# Editing a nanobody against a CGNR zinc finger protein

The target is a zinc finger CGNR domain-containing protein from Pseudomonadota.

Target sequence: MSTDLRPYPEPFLLGGHLAMDFLNSIEKPHIPATECLRDGEGLVRWLHLAGAIGAQDAERLRAFGSEALERTAERARGLREWFRDKLSRQRELGASALPATSLQPLREVLAEGEWYFELEENLQAGDGSHHPVVVEKVRWTSADQALQPVARAIAELLEREDLLRVKHCDGQDCSIIFIDRTKANKRRWCSMALCGNRAKIATHRARPGAHS

Starting nanobody, numbered sequentially rather than by an antibody scheme: EVQLLESGGGLVQAGDSLRLSCAASGRNFEYYNSGWFRQAPGKEREFVAAISALDGSTYYADSVKGRFTISRDNAKNTVYLQMNSLKPEDTAIYYCAAGLGNPDDDLSDEDVYEYWGQGTQVTVSS

The two are predicted to dock like this:
Amino acid sequence: MSTDLRPYPEPFLLGGHLAMDFLNSIEKPHIPATECLRDGEGLVRWLHLAGAIGAQDAERLRAFGSEALERTAERARGLREWFRDKLSRQRELGASALPATSLQPLREVLAEGEWYFELEENLQAGDGSHHPVVVEKVRWTSADQALQPVARAIAELLEREDLLRVKHCDGQDCSIIFIDRTKANKRRWCSMALCGNRAKIATHRARPGAHS
Amino acid sequence: EVQLLESGGGLVQAGDSLRLSCAASGRNFEYYNSGWFRQAPGKEREFVAAISALDGSTYYADSVKGRFTISRDNAKNTVYLQMNSLKPEDTAIYYCAAGLGNPDDDLSDEDVYEYWGQGTQVTVSS
């Protein structure tokens, strides 16, 4: 069991895609780094808050015990940093996609997945528009199945998105990565309200006679 | 990923009031600029109102100033459009939009928004 009693960080879910939010599960804009996935409970908590798993799934994962989940959290951090490095190199090369042969660590995680189909009620309405929806779920046969929702999200991003739309925030010391979904494709900051405003404030203070 | 769901539309008579709600799913919605747009049959979608995530500043199309009020409740992840003194020309599908934006973005420009709801119909009869 972890004896770290510090509160877990709130997830920063401004990436526009679960795969981006996964990269942002560690923040480095303030030293020391803020790690959402620091231990097994952190991983399960993050997956739930990010919407990757439901509350019952989180309970099932916790039942594998802290030792197994600690190893899974280590694997999750490894996958995250591998993916960060792949995207960083892709941006340096200006490529819009990555070849499948370069993605062996992701392919290995995906190959472990035990997915199944379930029928659930569509919760769209108290207005009587009920019908079943087919959902894909992970069969929680081991703690390491916790990697499957994020591994799938990474795979879906790489399949469906133009990687040239994946951007780093222009904020000083901000490590946030996001996918720009605007038609103009000209976003520069993770959010106007956070890093965009900070950049404007810094510009004002740098002017000669900032008090004027 | 953010999902937006509008509600509160319906059929009303001229002069009536109506309040639209836009419920957002997901976390950190307080960082999103929010806007309302509308589209009448056979017309292009047009700006109605926006509220800035930075300072809560509000913006309105000239045709609705003084009659419509945009507001937000971050605790409920919900944006509202209070529509007073409704006119037949306000008849449209009303769409909620959200985006993280740049500081210099024109919030009346639909191209700065990343997420859109499916819309809710407002019909104002004479």
């Amino acid at each position: 069991m972890s004896t770290d009693l510090r509160p877990y960080p709130e997830p920063f879910l401004l990436g526009g895609h679960l795969a981006m939010d996964f990269l942002n599960s560690i923040e480095k804009p303030h030293i020391p780094a803020t790690e959402c996935l620091r231990d097994g409970e952190g991983l399960v908590r993050w997956l739930h808050l990010a919407g990757a798993i439901g509350a019952q799934d989180a309970e099932r994962l916790r039942a594998f015990g802290s030792e197994a989940l600690e190893r899974t959290a280590e694997r999750a951090r490894g996958l995250r940093e591998w993916f960060r490095d792949k995207l960083s190199r892709q941006r340096e090369l200006g490529a819009s996609a990555l070849p499948a042969t370069s993605l062996q660590p992701l392919r290995e995680v995906l190959a472990e997945g035990e997915w199944y189909f379930e029928l659930e009620e569509n919760l769209q309405a108290g207005d009587g528009s009920h019908h079943p929806v087919v959902v894909e779920k992970v069969r929680w046969t081991s703690a390491d199945q916790a990697l499957q929702p994020v591994a799938r999200a990474i795979a879906e991003l790489l399949e469906r998105e133009d990687l040239l739309r994946v951007k780093h925030c222009d904020g000083q010391d901000c490590s946030i990565i996001f996918i720009d979904r605007t038609k103009a494709n000209k976003r520069r900051w993770c959010s106007m309200a956070l890093c965009g405003n900070r950049a404007k404030i810094a510009t004002h203070r740098a002017r000669p006679g900032a008090h004027s | 990923e953010v999902q937006l769901l509008e509600s509160g539309g319906g059929l009303v008579q001229a002069g009536d009031s109506l309040r639209l709600s836009c419920a957002a799913s997901g976390r950190n919605f307080e960082y999103y600029n929010s806007g309302w747009f509308r589209q009448a049959p056979g017309k292009e979608r047009e700006f109605v109102a926006a509220i800035s995530a930075l300072d809560g500043s509000t913006y309105y199309a000239d045709s609705v100033k003084g009659r419509f009020t945009i507001s937000r409740d971050n605790a409920k992840n919900t944006v509202y459009l209070q529509m007073n003194s409704l006119k037949p020309e306000d008849t449209a599908i009303y769409y909620c939009a959200a985006g993280l934006g740049n500081p210099d973005d024109d919030l009346s420009d639909e191209d700065v928004y990343e997420y859109w709801g499916q819309g809710t119909q407002v019909t104002v009869s004479s």

Every structure and every effect on binding here is a computed prediction, not a measurement.

## N to A at position 102

The binder's N102, in CDR3, hydrogen bonds to the backbone of target K186 and R188 and rests against W189. According to the prediction, alanine makes the binder much worse at holding the target. No reliable pose emerges. Alanine has no amide to make those bonds, which may matter in this starting design.

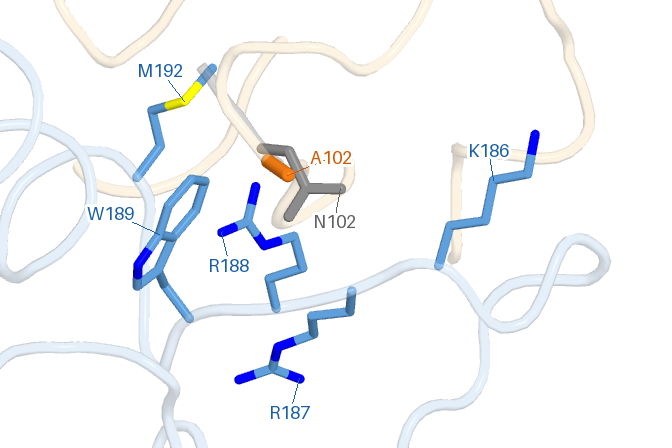
N to A at position 102 near target K186, R188 and W189, with the old side chain gray, the new one orange and target residues blue. These views use one predicted model apiece and draw its polar contacts as dashes; the text counts only contacts that most of the models share.

## G to P at position 101

The neighboring G101 only grazes target R187, S191 and M192. With proline there, predicted binding falls far below the running best, which is still the starting design. The model cannot settle on a pose, perhaps because this stretch needs glycine's small size or backbone freedom.

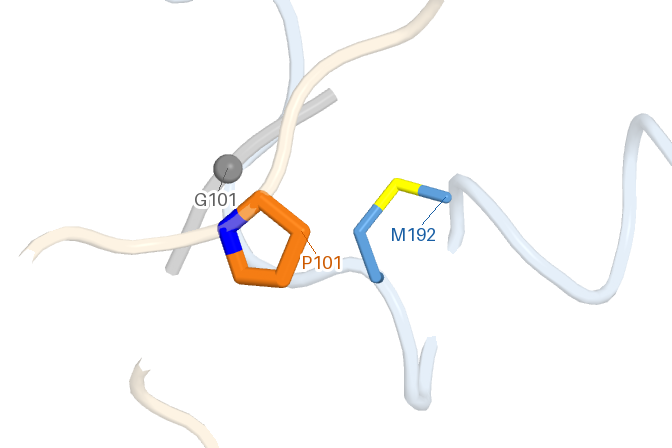
G to P at position 101, beside target M192.

## N to R at position 28

In CDR1, N28 lies against target L14. With arginine, expected binding moves neither up nor down to speak of. R28 keeps that contact and hydrogen bonds to the backbone of target P11, but the binder's R27 loses its salt bridge to E10. Gains and losses may cancel, and the edit is dropped.

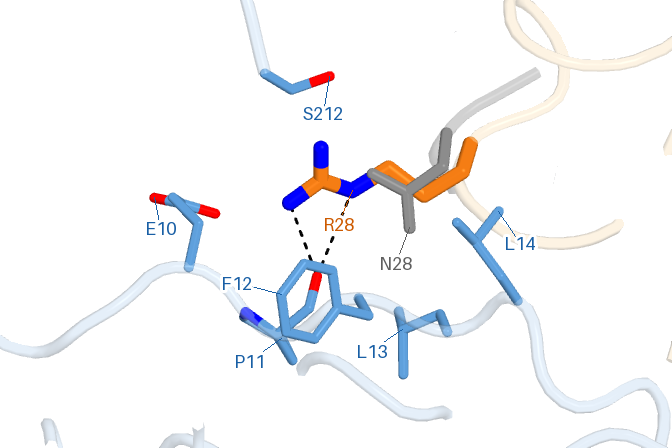
N to R at position 28, with target residues E10 through L14.

## L to H at position 54

L54, in CDR2, sits against target M192 and N197. The histidine form is predicted to grip less tightly. Its placement is uncertain, but a polar ring plausibly suits the methionine less well than leucine does.

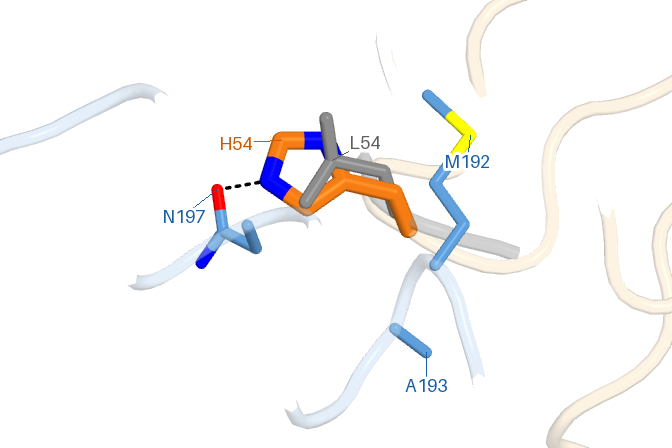
L to H at position 54, near target M192, A193 and N197.

## N to G at position 28, Y to L at 31, V to Y at 112

The binder's N28 and Y31 both contact target L14, Y31 also reaches L194, and V112 in CDR3 brushes T182. The prediction flags this trio as probably neutral for affinity. G28 and L31 make only glancing contacts, while Y112 settles against target A184. Looser CDR1 packing may offset that addition, and the starting design stays.

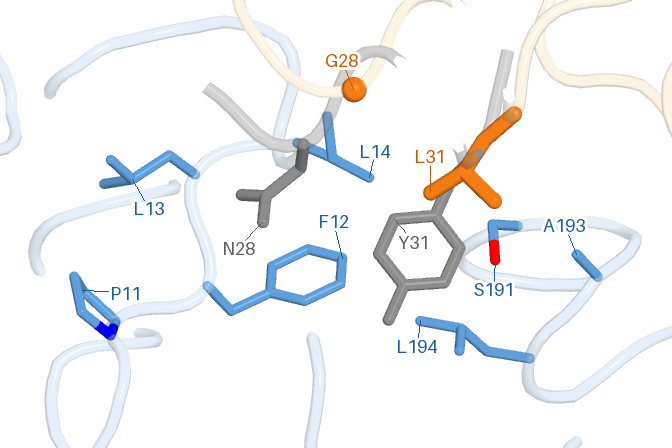
Y to L at position 31 and N to G at 28, near target L14, S191 and L194.

## P to M at position 103

The binder's P103 nestles against target W189, M192, G196 and K200. The methionine variant's affinity is estimated to be lower than that of the running best. No dependable pose results. Proline's ring may both brace CDR3 and fit the tryptophan in a way a flexible chain cannot.

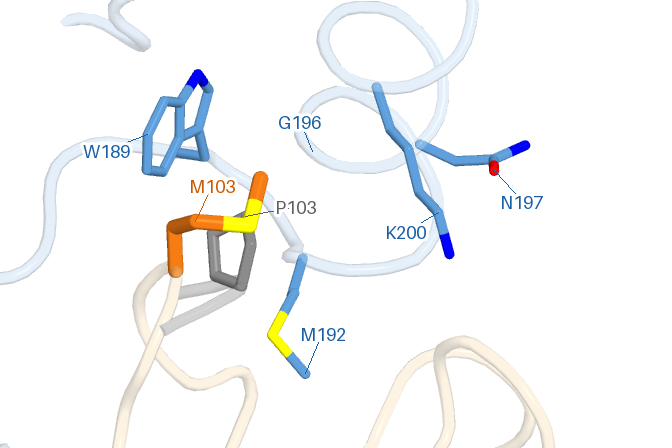
P to M at position 103, among target W189, M192, G196 and K200.

## Y to L at position 31, N to F at 33, N to A at 102

Y31 contacts target L14 and L194, N33 skims M192, and N102 bonds to the backbone of K186 and R188. According to the prediction, these edits together make the binder better at holding the target, and the variant becomes the running best.

L31 keeps both leucine contacts, F33 has no lasting partner, and A102 leans on target K186. The binder's G101 now forms backbone hydrogen bonds with R188 and W189, possibly replacing the asparagine's anchorage. Alanine at 102 fared badly alone, so context evidently matters, though no single edit can take the credit.

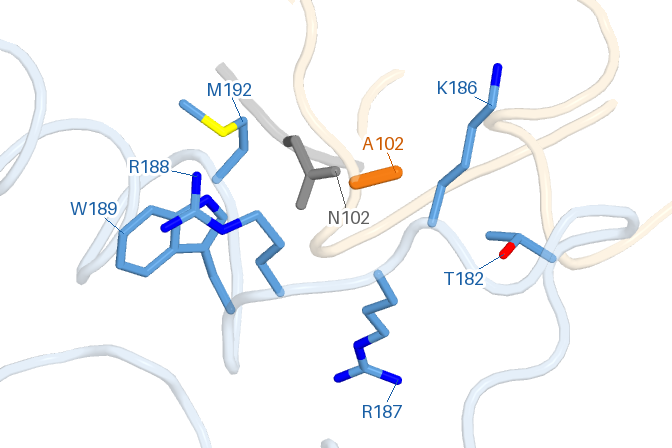
N to A at position 102, near target K186, R188 and W189.

## V to Y at position 112

V112 lightly touches target T182 and K186. With tyrosine, computed binding is about level with the running best. The ring engages those residues no more closely than valine does, suggesting that bulk adds little here. Valine stays.

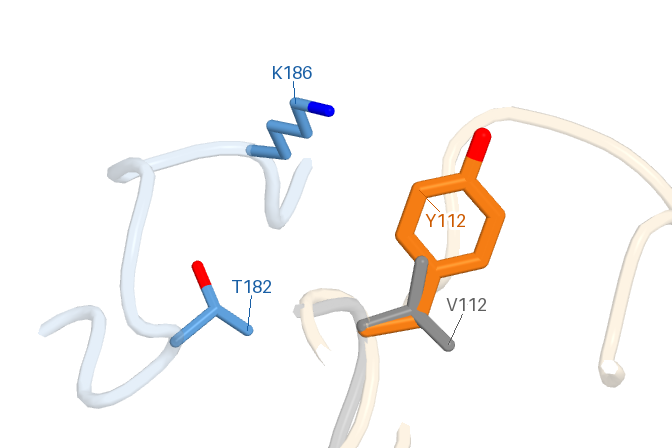
V to Y at position 112, beside target T182 and K186.

## A to I at position 102

A102 rests on target K186. With isoleucine, predicted binding goes up, and this edit is carried forward. I102 contacts both K186 and R187, whose long carbon stems can plausibly cradle a hydrophobic side chain.

Elsewhere, the binder's D106 gains a salt bridge to K186, N28 bonds to the backbone of F12, and L31's backbone bonds to S191. These may contribute too, although backbone bonds to target W189 and M192 disappear.

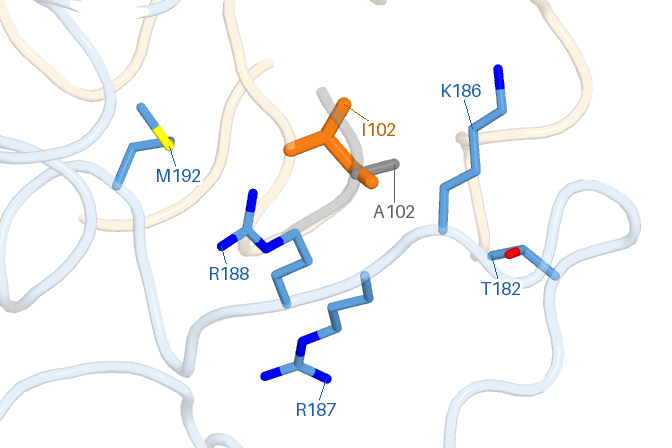
A to I at position 102, near target K186 and R187.

## I to F at position 102, D to P at 105, Y to L at 115

I102 lies on target K186 and R187, D105 has no regular partner, and Y115 grazes G16. This form is modelled as gripping far less tightly. F102 spreads onto target T182 and A184, while P105 and L115 make no stable contact. The D106 salt bridge and the bond from L31 to target S191 vanish. A bulky ring or a stiffened loop could be responsible.

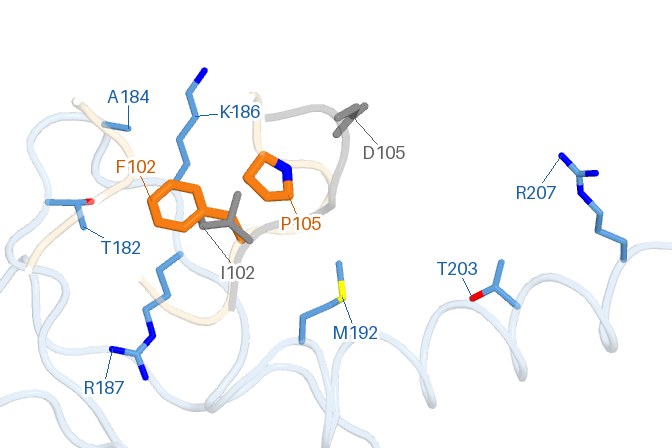
I to F at position 102 and D to P at 105, with target T182, A184, K186 and R187.

## L to K at position 31

L31 contacts target L14 and L194, and its backbone bonds to S191. The prediction flags a large affinity loss for lysine. The pose shifts, and K31 keeps only L14. A charge probably sits poorly between the target's leucines, where both tyrosine and leucine were accommodated.

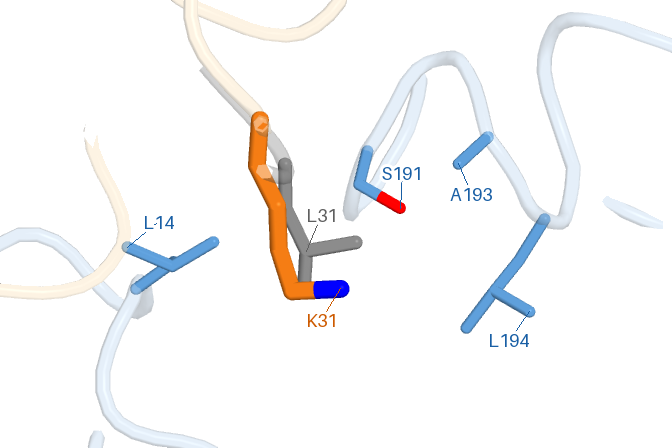
L to K at position 31, near target L14, S191 and L194.

## G to K at position 101, D to E at 105, S to K at 108

G101 shares a backbone hydrogen bond with target R188, while D105 and S108 have no consistent partners. This variant's affinity is estimated to be far below that of the running best, with no trustworthy pose. Losing glycine is a likely cause, but adding lysines near a positively charged target loop could also hurt.

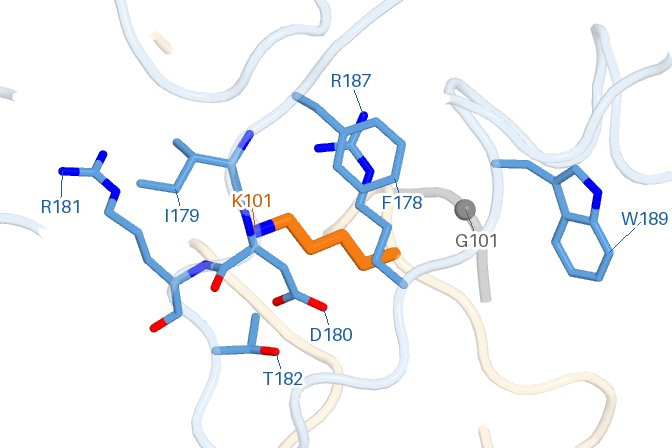
G to K at position 101, laid onto the earlier design's pose, near target D180, R181, R187 and W189.

## I to Q at position 102, P to R at 103, S to F at 108

I102 contacts target K186 and R187, P103 rests on W189, and S108 holds nothing steadily. According to the prediction, the combination makes the binder much worse at holding the target. Q102 loses K186, and F108 reaches target A210. R103 keeps W189 but brings its positive charge close to target R188. Repulsion and lost packing are both plausible causes.

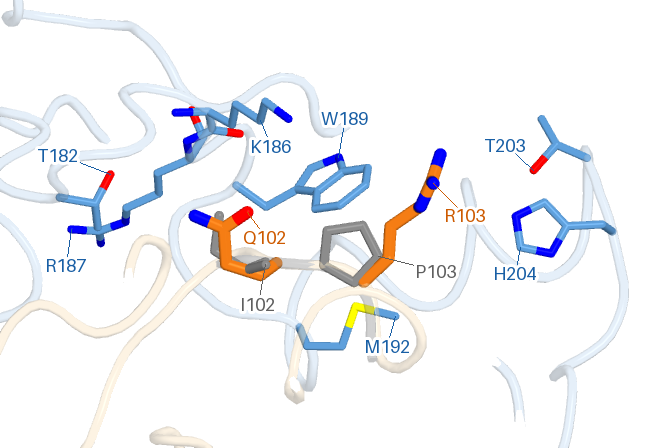
P to R at position 103 and I to Q at 102, near target K186, R187 and W189.

## G to I at position 101

G101 meets target R188 backbone to backbone. With isoleucine as the only edit, computed binding drops far below the running best, and no convincing pose appears. As with proline and lysine, the likely explanation is that only glycine offers the room or backbone shape needed.

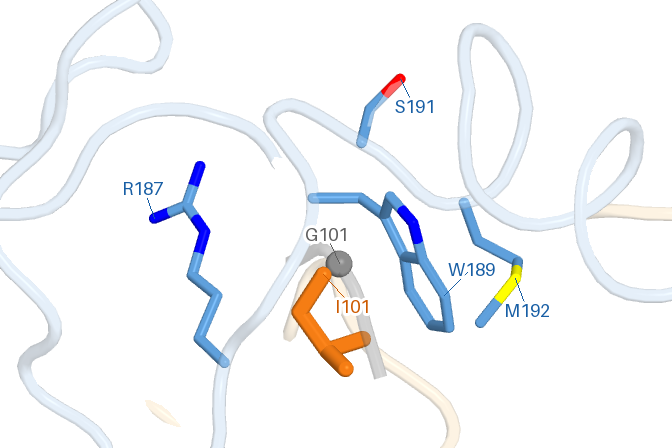
G to I at position 101, among target R187, W189, S191 and M192.

## S to Y at position 108

S108, in CDR3, has no persistent contact with the target. With tyrosine, predicted binding rises, making this the running best. Y108 has no persistent contact either, so the interface does not explain the gain.

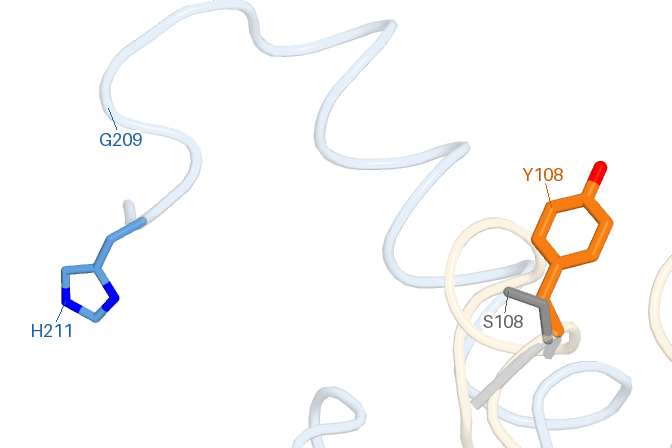
S to Y at position 108, with target G209 and H211.

## Y to L at position 32, V to T at 112, Y to R at 115

Y32 lies against target L14, V112 brushes T182 and A184, and Y115 skims G16. This form is expected to grip much less tightly. L32 and T112 keep their predecessors' contacts, while R115 has none that last.

The binder's N28 loses target F12, L31 loses its bond to S191, and R27 ends up near the like-charged target R45. A disturbed CDR1 may be the cause, though the edits cannot be separated.

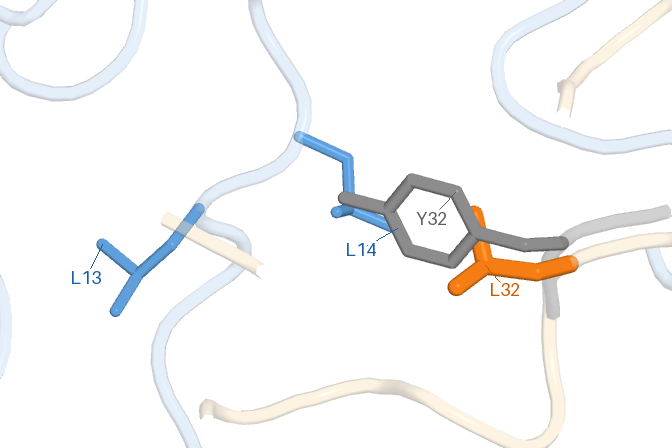
Y to L at position 32, beside target L13 and L14.

## N to I at position 28, L to V at 54, E to M at 114

N28 bonds to the backbone of target P11 and F12, and L54 contacts M192 and N197. E114, in CDR3, forms a salt bridge with R181 and touches T182. The prediction flags a loss of affinity, so the running best stands.

All three replacements keep their packing partners, but the bonds from position 28, the salt bridge and L31's bond to target S191 are gone. Packing alone apparently cannot replace these polar links.

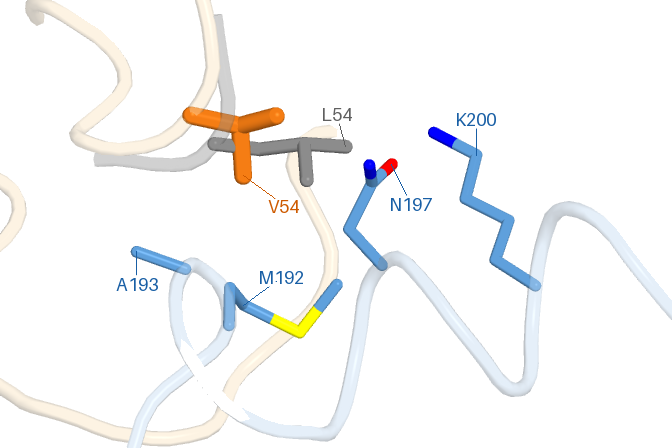
L to V at position 54, near target M192 and N197.

## What this target wants

The best design carries Y to L at position 31, N to F at 33, N to I at 102 and S to Y at 108. It is predicted to bind far better than the start, with a confidently modelled interface.

Final sequence: EVQLLESGGGLVQAGDSLRLSCAASGRNFELYFSGWFRQAPGKEREFVAAISALDGSTYYADSVKGRFTISRDNAKNTVYLQMNSLKPEDTAIYYCAAGLGIPDDDLYDEDVYEYWGQGTQVTVSS

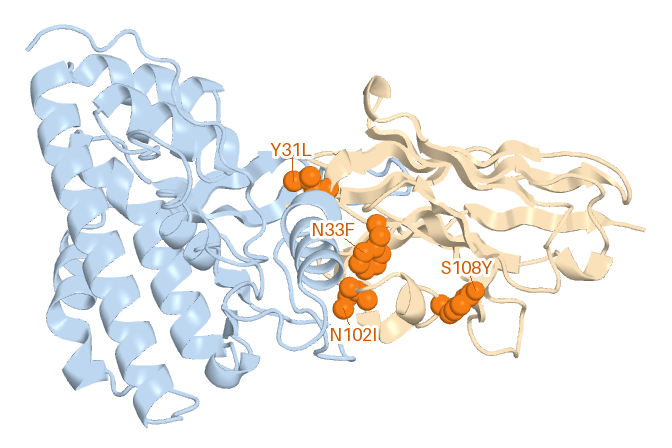
The final complex, with the target pale blue, the binder pale orange and the changed side chains as orange spheres.

In CDR3, the predictions favor glycine at 101, close against the target backbone at R188, then isoleucine at 102 on K186 and R187, and proline at 103 on W189. The binder's L100 packs alongside, while its acidic D106 and E114 pair with target K186 and R181.

In CDR1, they favor an uncharged, hydrophobic residue at 31, against target F12, L14 and L194. Around it, the best design keeps R27 paired with target E10, N28 bonded to the target backbone, and Y32 on L14. In CDR2, leucine at 54 suits target M192. F33 and Y108 belong to the favored design without a clear contact role, and position 112 looks tolerant.

The predictions argue against replacing G101 or P103, putting lysine at 31 or placing histidine at 54. Less certainly, since the evidence comes from combined edits, they discourage adding positive charge near the target's K186 to R188 loop or trading polar links for packing alone.